The binder covered a patch made mostly of loops on its target, a STAS-like domain-containing protein from a Deltaproteobacteria bacterium. This surface mixed lysine, arginine and glutamate side chains with small nonpolar residues and backbone groups available for hydrogen bonding. All structures and binding effects described here were predicted by computation, and none was measured in an experiment.

Target sequence: MTDRNMATIKIYDLLRKRALVTRESARAIKDLLVAPLDPNGGALALDFSGIEAVTPSFVDEIITVLGEAASVGRKGLRVVFLNPPTRLSGKFLAIARRHGLHMVESLPGTWTITKDAPAAETLP

Starting minibinder, 71 residues: SIKRELSRQLSEVFQKGTELAGDDINVSPSQKPSQLSRQANEEILSFFHNEHGLSEEDVKKARELWSLYNQ

The two are predicted to dock like this:
């Protein structure tokens, strides 16, 4: 279930591509992805409607961009991929593992990606 | 049939690209390249060519095969 406060971004509306294959594509929309993240406490839904293929490189770069932004704000991360073109697979789970994230297909057609916020006032 | 053979040949070009790209490609396992949109085909072929060395000749062949299949 998506959070009621979660912004939703339709990636096709931003990129007008049906296959999301390059890291450059992910970086091209970085500012648009990051802008809603802070007001929404590290929560964001990315809607993949109209997308027919993704590469692990594209997904890795999206997660990198969002993870860095959440880290700067000292927030956890909660990202939902709606309508991904494929089922969740080992390639994407390995990506999540590399970033210290929990990734699960929470419903058919929905991938949920989370990282807890760091403890408040953590020591140097 | 002619369509089956066109789809098979198109899939062979994509298989070559997939071998070059290795772990850096993931398309729905239930979809053949003949069933993807023209736009998705072009974006994937461009990725194969520009990032992973699929020849321009193979890109042109794939483009023609897709067009004939979807004619």
């Amino acid at each position: 279930m998506t959070d009621r406060n979660m912004a939703t971004i339709k990636i096709y509306d931003l990129l007008r591509k049906r296959a999301l294959v390059t890291r450059e594509s992910a970086r091209a929309i970085k500012d648009l992805l990051v802008a809603p993240l802070d007001p929404n406490g590290g929560a964001l839904a990315l809607d993949f409607s109209g997308i027919e293929a993704v590469t692990p490189s594209f997904v890795d770069e999206i997660i990198t961009v969002l993870g860095e932004a959440a880290s700067v704000g000292r927030k956890g991360l909660r990202v939902v991929f709606l309508n991904p073109p494929t089922r969740l697979s080992g390639k994407f789970l390995a990506i999540a593992r590399r970033h210290g994230l929990h990734m699960v297909e929470s419903l058919p057609g929905t991938w949920t990606i989370t990282k807890d916020a760091p403890a408040a006032e953590t020591l140097p | 049939s002619i369509k089956r053979e066109l789809s098979r040949q198109l899939s062979e070009v994509f298989q070559k690209g997939t071998e070059l790209a290795g772990d850096d490609i993931n398309v729905s396992p239930s979809q053949k390249p003949s069933q993807l949109s023209r736009q998705a085909n072009e974006e994937i072929l461009s990725f194969f060519h520009n990032e992973h060395g699929l020849s321009e000749e193979d890109v042109k062949k794939a483009r023609e095969l897709w067009s004939l299949y979807n004619q």

At the start, a binder loop lay against target E52, P56, S57, K91 and F92, while the binder's second helix covered target R16 to A19, V21 and T55. Each variant was made from the working design, meaning the best design up to that point, and all mutations were in the binder.

Q39E left predicted affinity about the same. The glutamine, on the second helix, had rested against target R18 and hydrogen-bonded to the backbone of target R16. Glutamate kept only the R18 contact, and binder D24 lost a hydrogen bond to target S57. A negative charge near the arginine may have offset these losses, but the mutation was not kept.

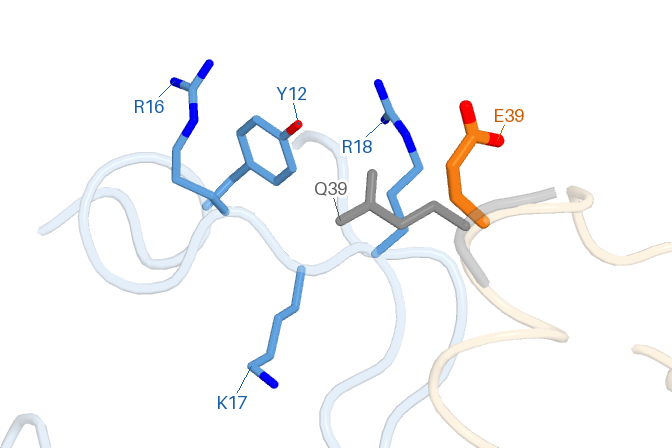
Q39E beside target R16, K17 and R18, with the old side chain in gray, the new one in orange and target residues in blue. In every panel, a dashed line is a polar contact in that particular model; some don't hold up in repeat predictions, and the text doesn't count them.

With N26G+A40E, the modelled interaction got stronger. In the loop, N26 had touched target P56 and F92, whereas glycine made a backbone-to-backbone hydrogen bond with target V54. On the helix, A40 had sat against target R18 and E52; glutamate lay along K17 and R18 and hydrogen-bonded to the backbone of R18 and A19.

The binder also shifted. Its S28 paired with the backbone of target E52, its D23 met target K91, and its D24 formed a salt bridge with that lysine, while bonds from D24 to target S57 and from S37 to target E52 disappeared. Glycine's flexibility may have let the backbones approach, and a carboxylate suits backbone NH groups, but this variant could not separate the effects. It became the working design.

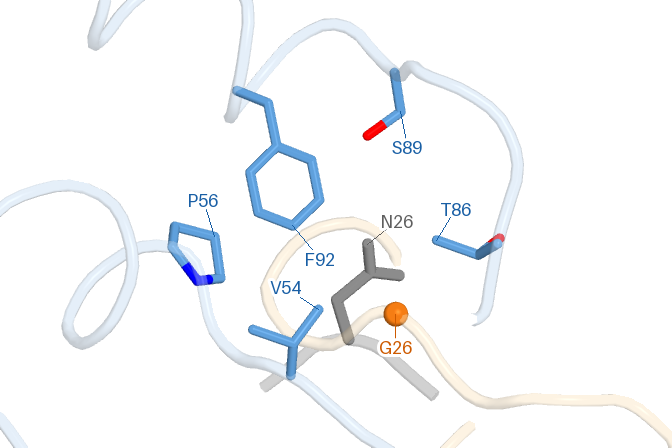
N26G with target V54, P56, T86, S89 and F92.

Predicted affinity fell sharply with F47M. The phenylalanine had extended from the helix onto target V21 and T55, and with methionine the binder could no longer be placed reliably. A flexible chain probably could not replace the broad, rigid face of the ring, even though both are hydrophobic. F47 stayed.

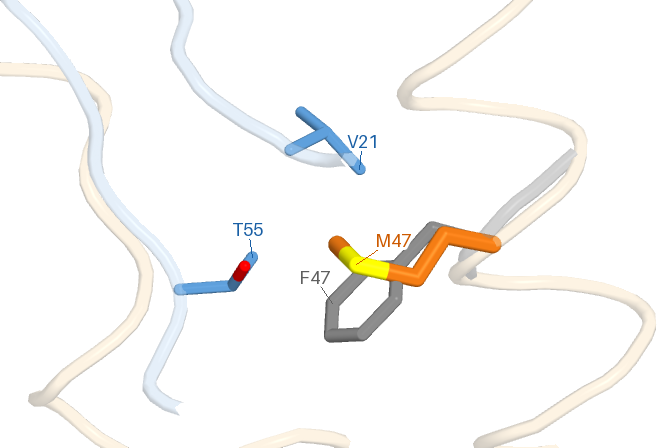
F47M laid onto the earlier design's pose, with target V21 and T55.

E40D+E43N made the modelled interface deteriorate severely. Binder E40 had reached the backbone of target R18 and A19, while E43 had formed a salt bridge with target K17 and touched T22. The variant had no dependable bound arrangement and was discarded. Both replacements were shorter and one removed a charge, so lost reach, lost attraction or both could have been responsible.

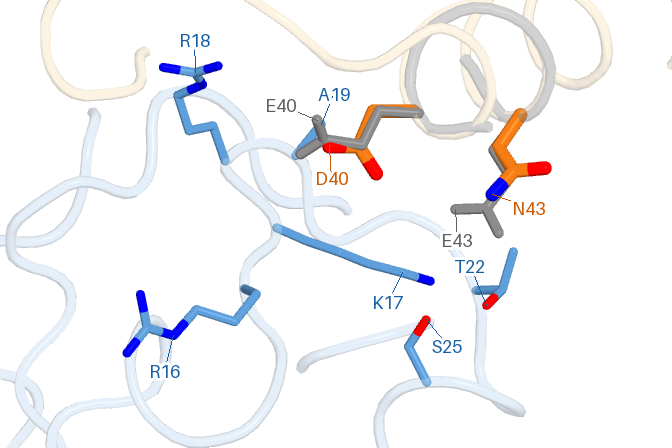
E40D+E43N laid onto the earlier design's pose, near target K17, R18, A19 and T22.

The loop mutations D24M+L36D greatly decreased predicted affinity. D24 had contacted target P56 and paired with K91, whereas L36 had only grazed target R18, A19 and E52. No trustworthy complex emerged. Methionine could not form the salt bridge, and the new aspartate might have repelled target E52, though neither explanation was tested alone.

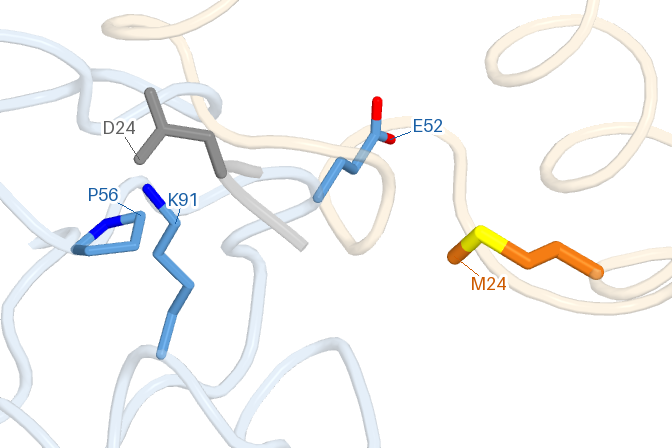
D24M laid onto the earlier design's pose, with target E52, P56 and K91.

For N41L+I44V, predicted affinity rose substantially. Position 41 on the helix had no persistent target contact before or after, and valine at 44 only brushed target A19 and V21, against which isoleucine had packed. Elsewhere, binder Q35 gained contact with target R18. These contacts did not readily explain so large a gain. Leucine may have stabilized the helix, or the smaller valine may have eased its fit. Both mutations were carried into the working design.

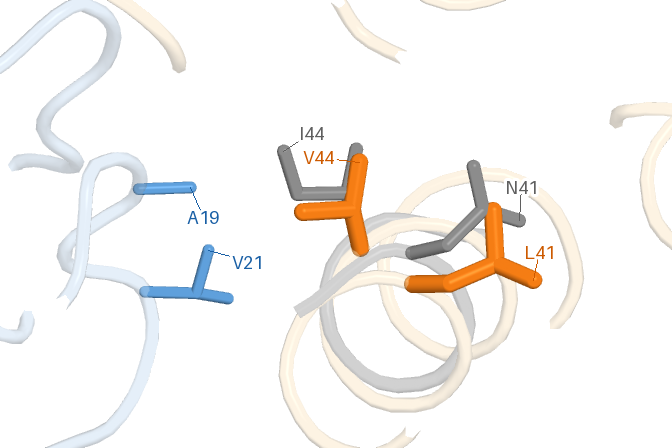
N41L+I44V with target A19 and V21.

The modelled interaction became much weaker with Q35A. This loop glutamine had both hydrogen-bonded to target R18 and lain against it, and the alanine variant found no convincing placement. A methyl group offers neither the reach nor the polar tip of glutamine, which suggested that the contact with R18 mattered. Q35 was retained.

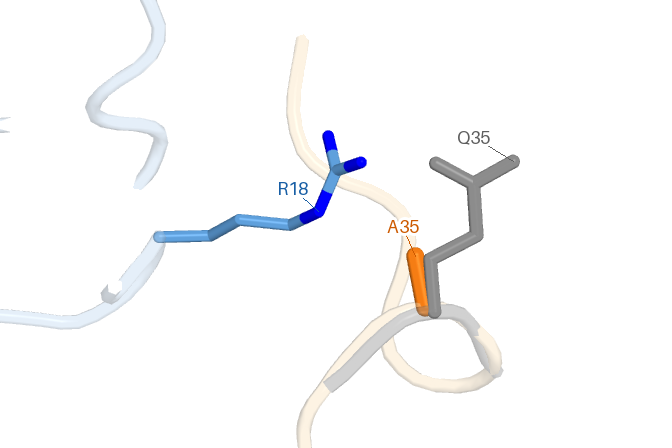
Q35A laid onto the earlier design's pose, beside target R18.

K32R+E43Y brought a steep fall in predicted affinity. Binder K32 had bonded to target E52 through its backbone, and E43 had engaged target K17 and T22. The new complex was too uncertain to interpret. Arginine could in principle have kept a backbone bond, while tyrosine could not keep a salt bridge, making position 43 the likelier cause, though an unproven one.

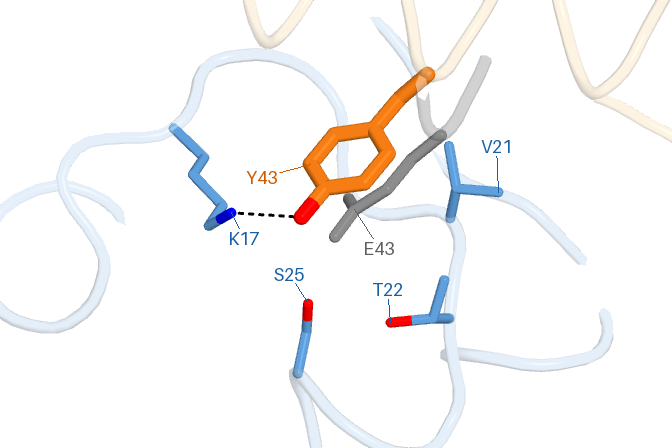
E43Y with target K17, V21, T22 and S25.

After L36Y, predicted affinity was essentially unchanged. Leucine in this loop position had leaned on target R18. Tyrosine touched both R18 and A19 and hydrogen-bonded to target E52, and binder E40 gained contact with R18. The added contacts may only have repaid the cost of taking polar groups out of water, and the working design kept leucine.

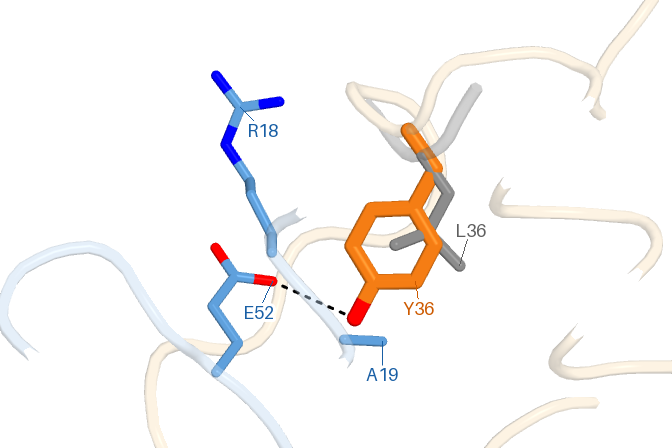
L36Y with target R18, A19 and E52.

With D23E+E43R, the modelled interface deteriorated markedly. Loop residue D23 had rested on target K91, and helix residue E43 had paired with target K17. The variant gave no reliable binding geometry. Lengthening the aspartate preserved its charge, whereas arginine put a positive charge where the binder faced a lysine. Repulsion was therefore plausible, although D23E could also have contributed.

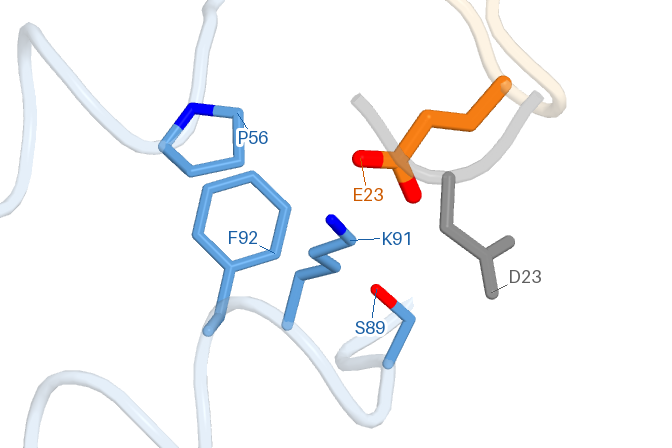
D23E laid onto the earlier design's pose, with target P56, S89, K91 and F92.

Q31F increased predicted affinity. Both the old and the new loop side chain lay against target E52, and binder I25 lost its contact with target A53, so no new partner accounted for the gain. The ring may have covered the nonpolar stem of the glutamate better, or steadied the binder's loop. This variant became the working design.

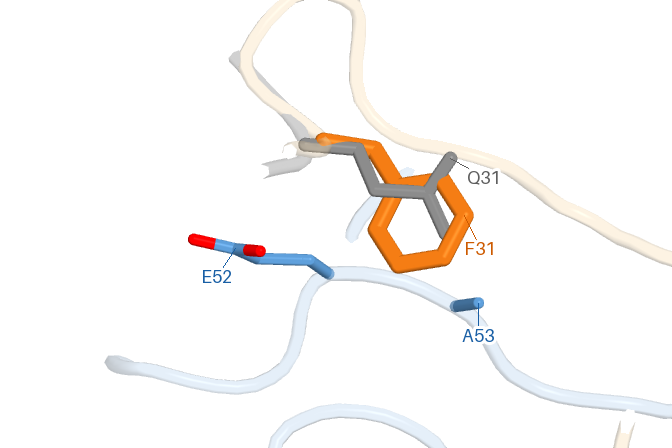
Q31F beside target E52 and A53.

The modelled interaction got weaker with E40L. Leucine fitted against target K17, R18 and A19 but could not make glutamate's hydrogen bonds to the backbone there. Binder I25 and L36 gained contacts with target A53 and R18, respectively, while E43 lost touch with target T22. Extra packing apparently did not make up for the hydrogen bonds, and E40 was kept.

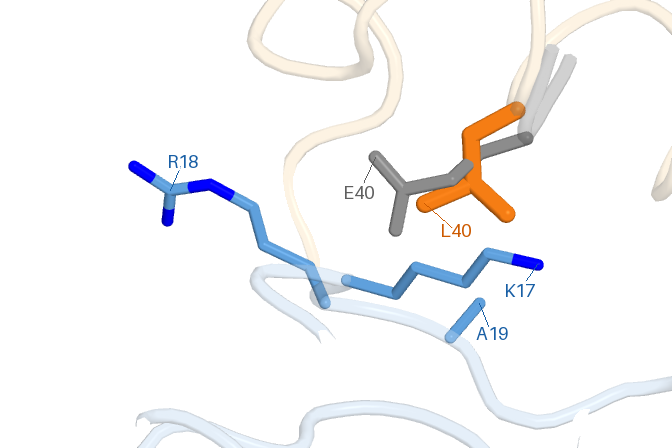
E40L with target K17, R18 and A19.

D24E made little difference to predicted affinity. Glutamate preserved the aspartate's salt bridge with target K91 and also lay along that lysine. The loop seemed able to accommodate either length of acidic side chain here, and the working design stayed as it was.

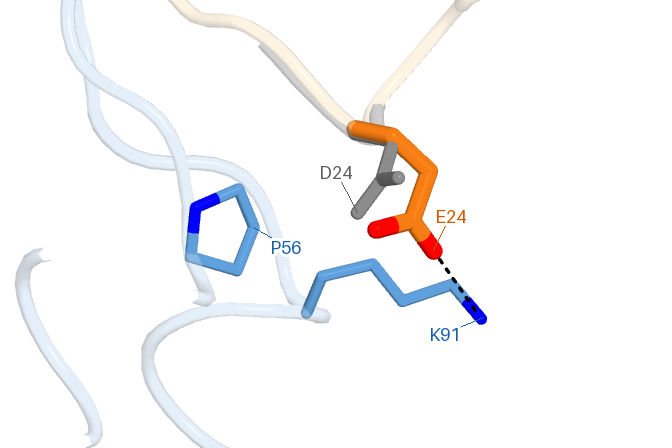
D24E with target P56 and K91.

Predicted affinity also held steady with K32G. Lysine had made only glancing contact with target E52, and glycine bonded to it through the backbone. Binder S28 gained a backbone bond with target P85 and F31 reached target A53, but Q35 lost its hydrogen bond to target R18. Gains and losses may have cancelled, and the mutation was not adopted.

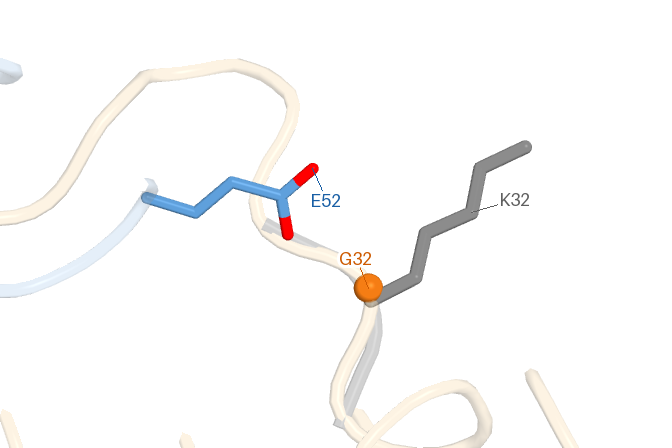
K32G beside target E52.

G26F+E43R decreased predicted affinity. Phenylalanine kept glycine's backbone bond with target V54 and added packing against target P56, T86, K91 and F92, while binder D23 gained a salt bridge with K91. On the helix, arginine replaced the salt bridge to target K17 with a close approach of like charges. That repulsion may have outweighed the new packing, but the effect of G26F alone remained unknown.

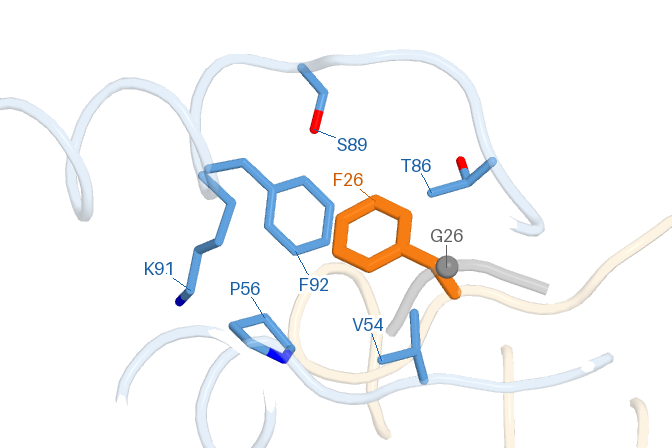
G26F with target V54, P56, T86, K91 and F92.

Under P29W+S30K, the modelled interface deteriorated. Proline had lightly touched target P85, and tryptophan found no lasting partner. Position 30 skimmed target E52 as either serine or lysine. The contacts explained little, though losing proline's rigidity could have loosened the loop beside binder S28.

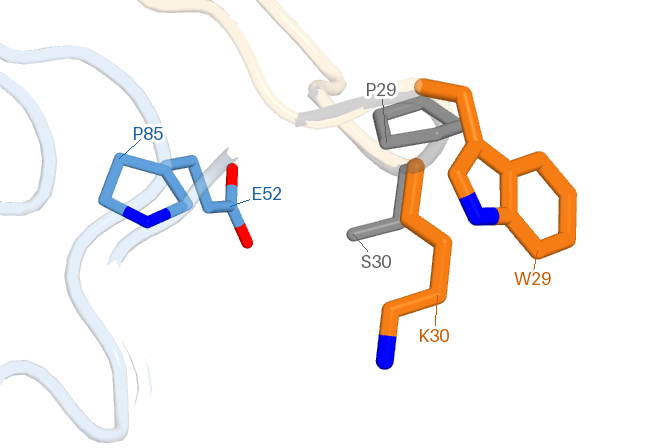
P29W+S30K with target E52 and P85.

D24I+E43Q made the modelled interaction far weaker. Isoleucine sat against target P56 and glutamine against target V21 and T22, but the salt bridges to target K91 and K17 were gone. Binder D23 also lost contact with K91, and F47 with V21. Because glutamine is close to glutamate in size, the result pointed toward a role for charge, without showing which mutation cost more.

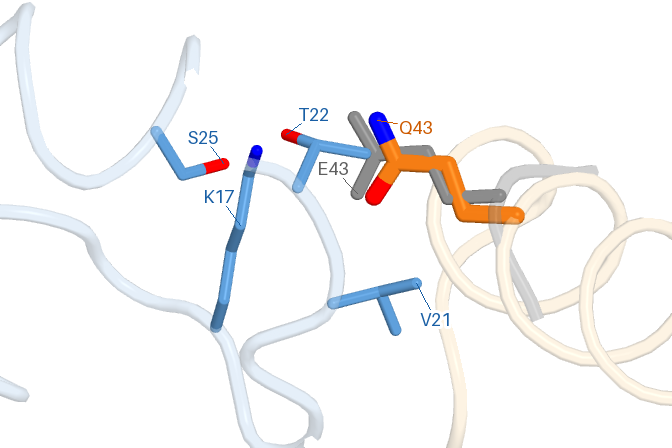
E43Q with target K17, V21, T22 and S25.

With D23Q+V27L, predicted affinity stayed roughly level. Glutamine rested on target K91 as aspartate had, suggesting that charge was not essential at position 23. Valine had brushed target E52, A53, P85 and T86, whereas leucine settled on A53, as did binder F31. The pair was not carried forward.

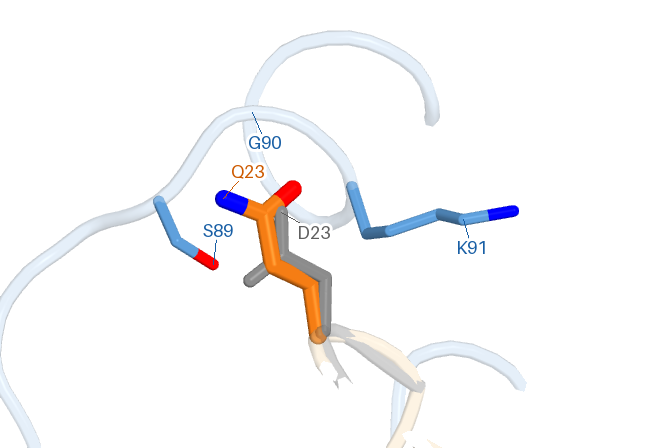
D23Q with target S89, G90 and K91.

Predicted affinity fell a long way with D24E+F31Y. Glutamate maintained the salt bridge to target K91, tyrosine touched target A53 as well as E52, and binder I25 lost contact with target T55. Since D24E alone had been neutral, the tyrosine or its combination with D24E was implicated. The added hydroxyl may have disturbed the loop's seating, but the modest contact changes did not explain the size of the fall.

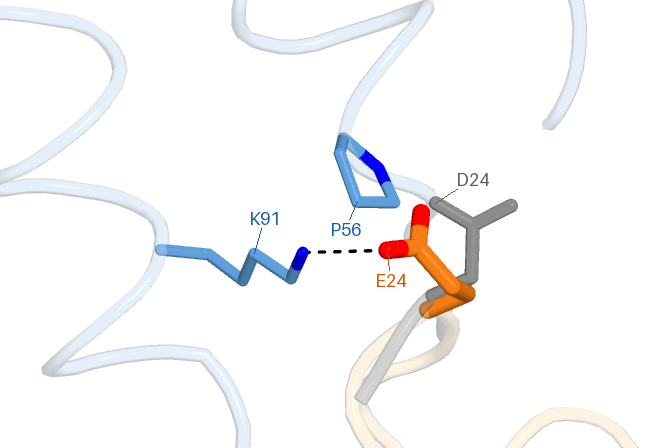
D24E near target P56 and K91.

The best design overall carried N26G+Q31F+A40E+N41L+I44V. Its interface was modelled with confidence, and its predicted affinity was far above that of the starting design.

Final sequence: SIKRELSRQLSEVFQKGTELAGDDIGVSPSFKPSQLSRQELEEVLSFFHNEHGLSEEDVKKARELWSLYNQ

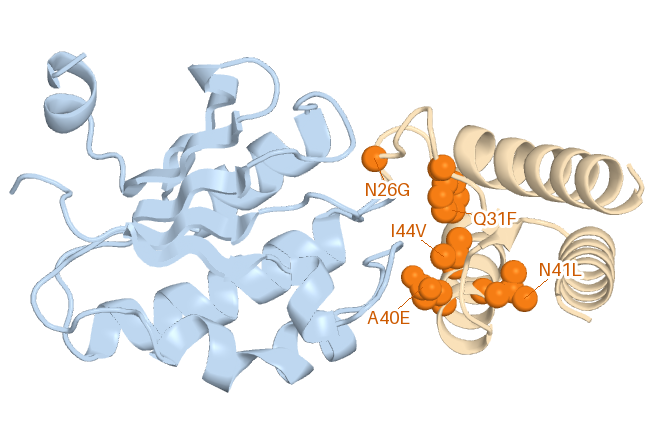
The whole final complex, with the target in pale blue, the binder in pale orange and side chains that differ from the start as orange spheres.

The predictions favored a binder with acidic side chains facing the target's lysines: aspartate or glutamate at 24 for target K91, and glutamate at 43 for target K17. Every variant that replaced E43 fared worse, although each carried another mutation. Single mutations gave more direct support for glutamate at 40, bonding to the backbone of target R18 and A19, for glutamine at 35 against target R18, and for phenylalanines at 31 and 47, covering target E52 and the V21 and T55 patch, respectively. The favored loop paired its backbone at G26 and S28 with target V54 and E52, and the favored helix carried L41 together with V44.

The changes to avoid, by the same predictions, were removing or reversing the charges that faced the lysines, trading the hydrogen bonds at 40 for hydrophobic packing, trimming Q35 to alanine and replacing the ring at 47 with methionine. Tyrosine at 31 and bulkier residues at 29 and 30 were also suspect. On this surface, additional contacts alone did not reliably raise predicted affinity.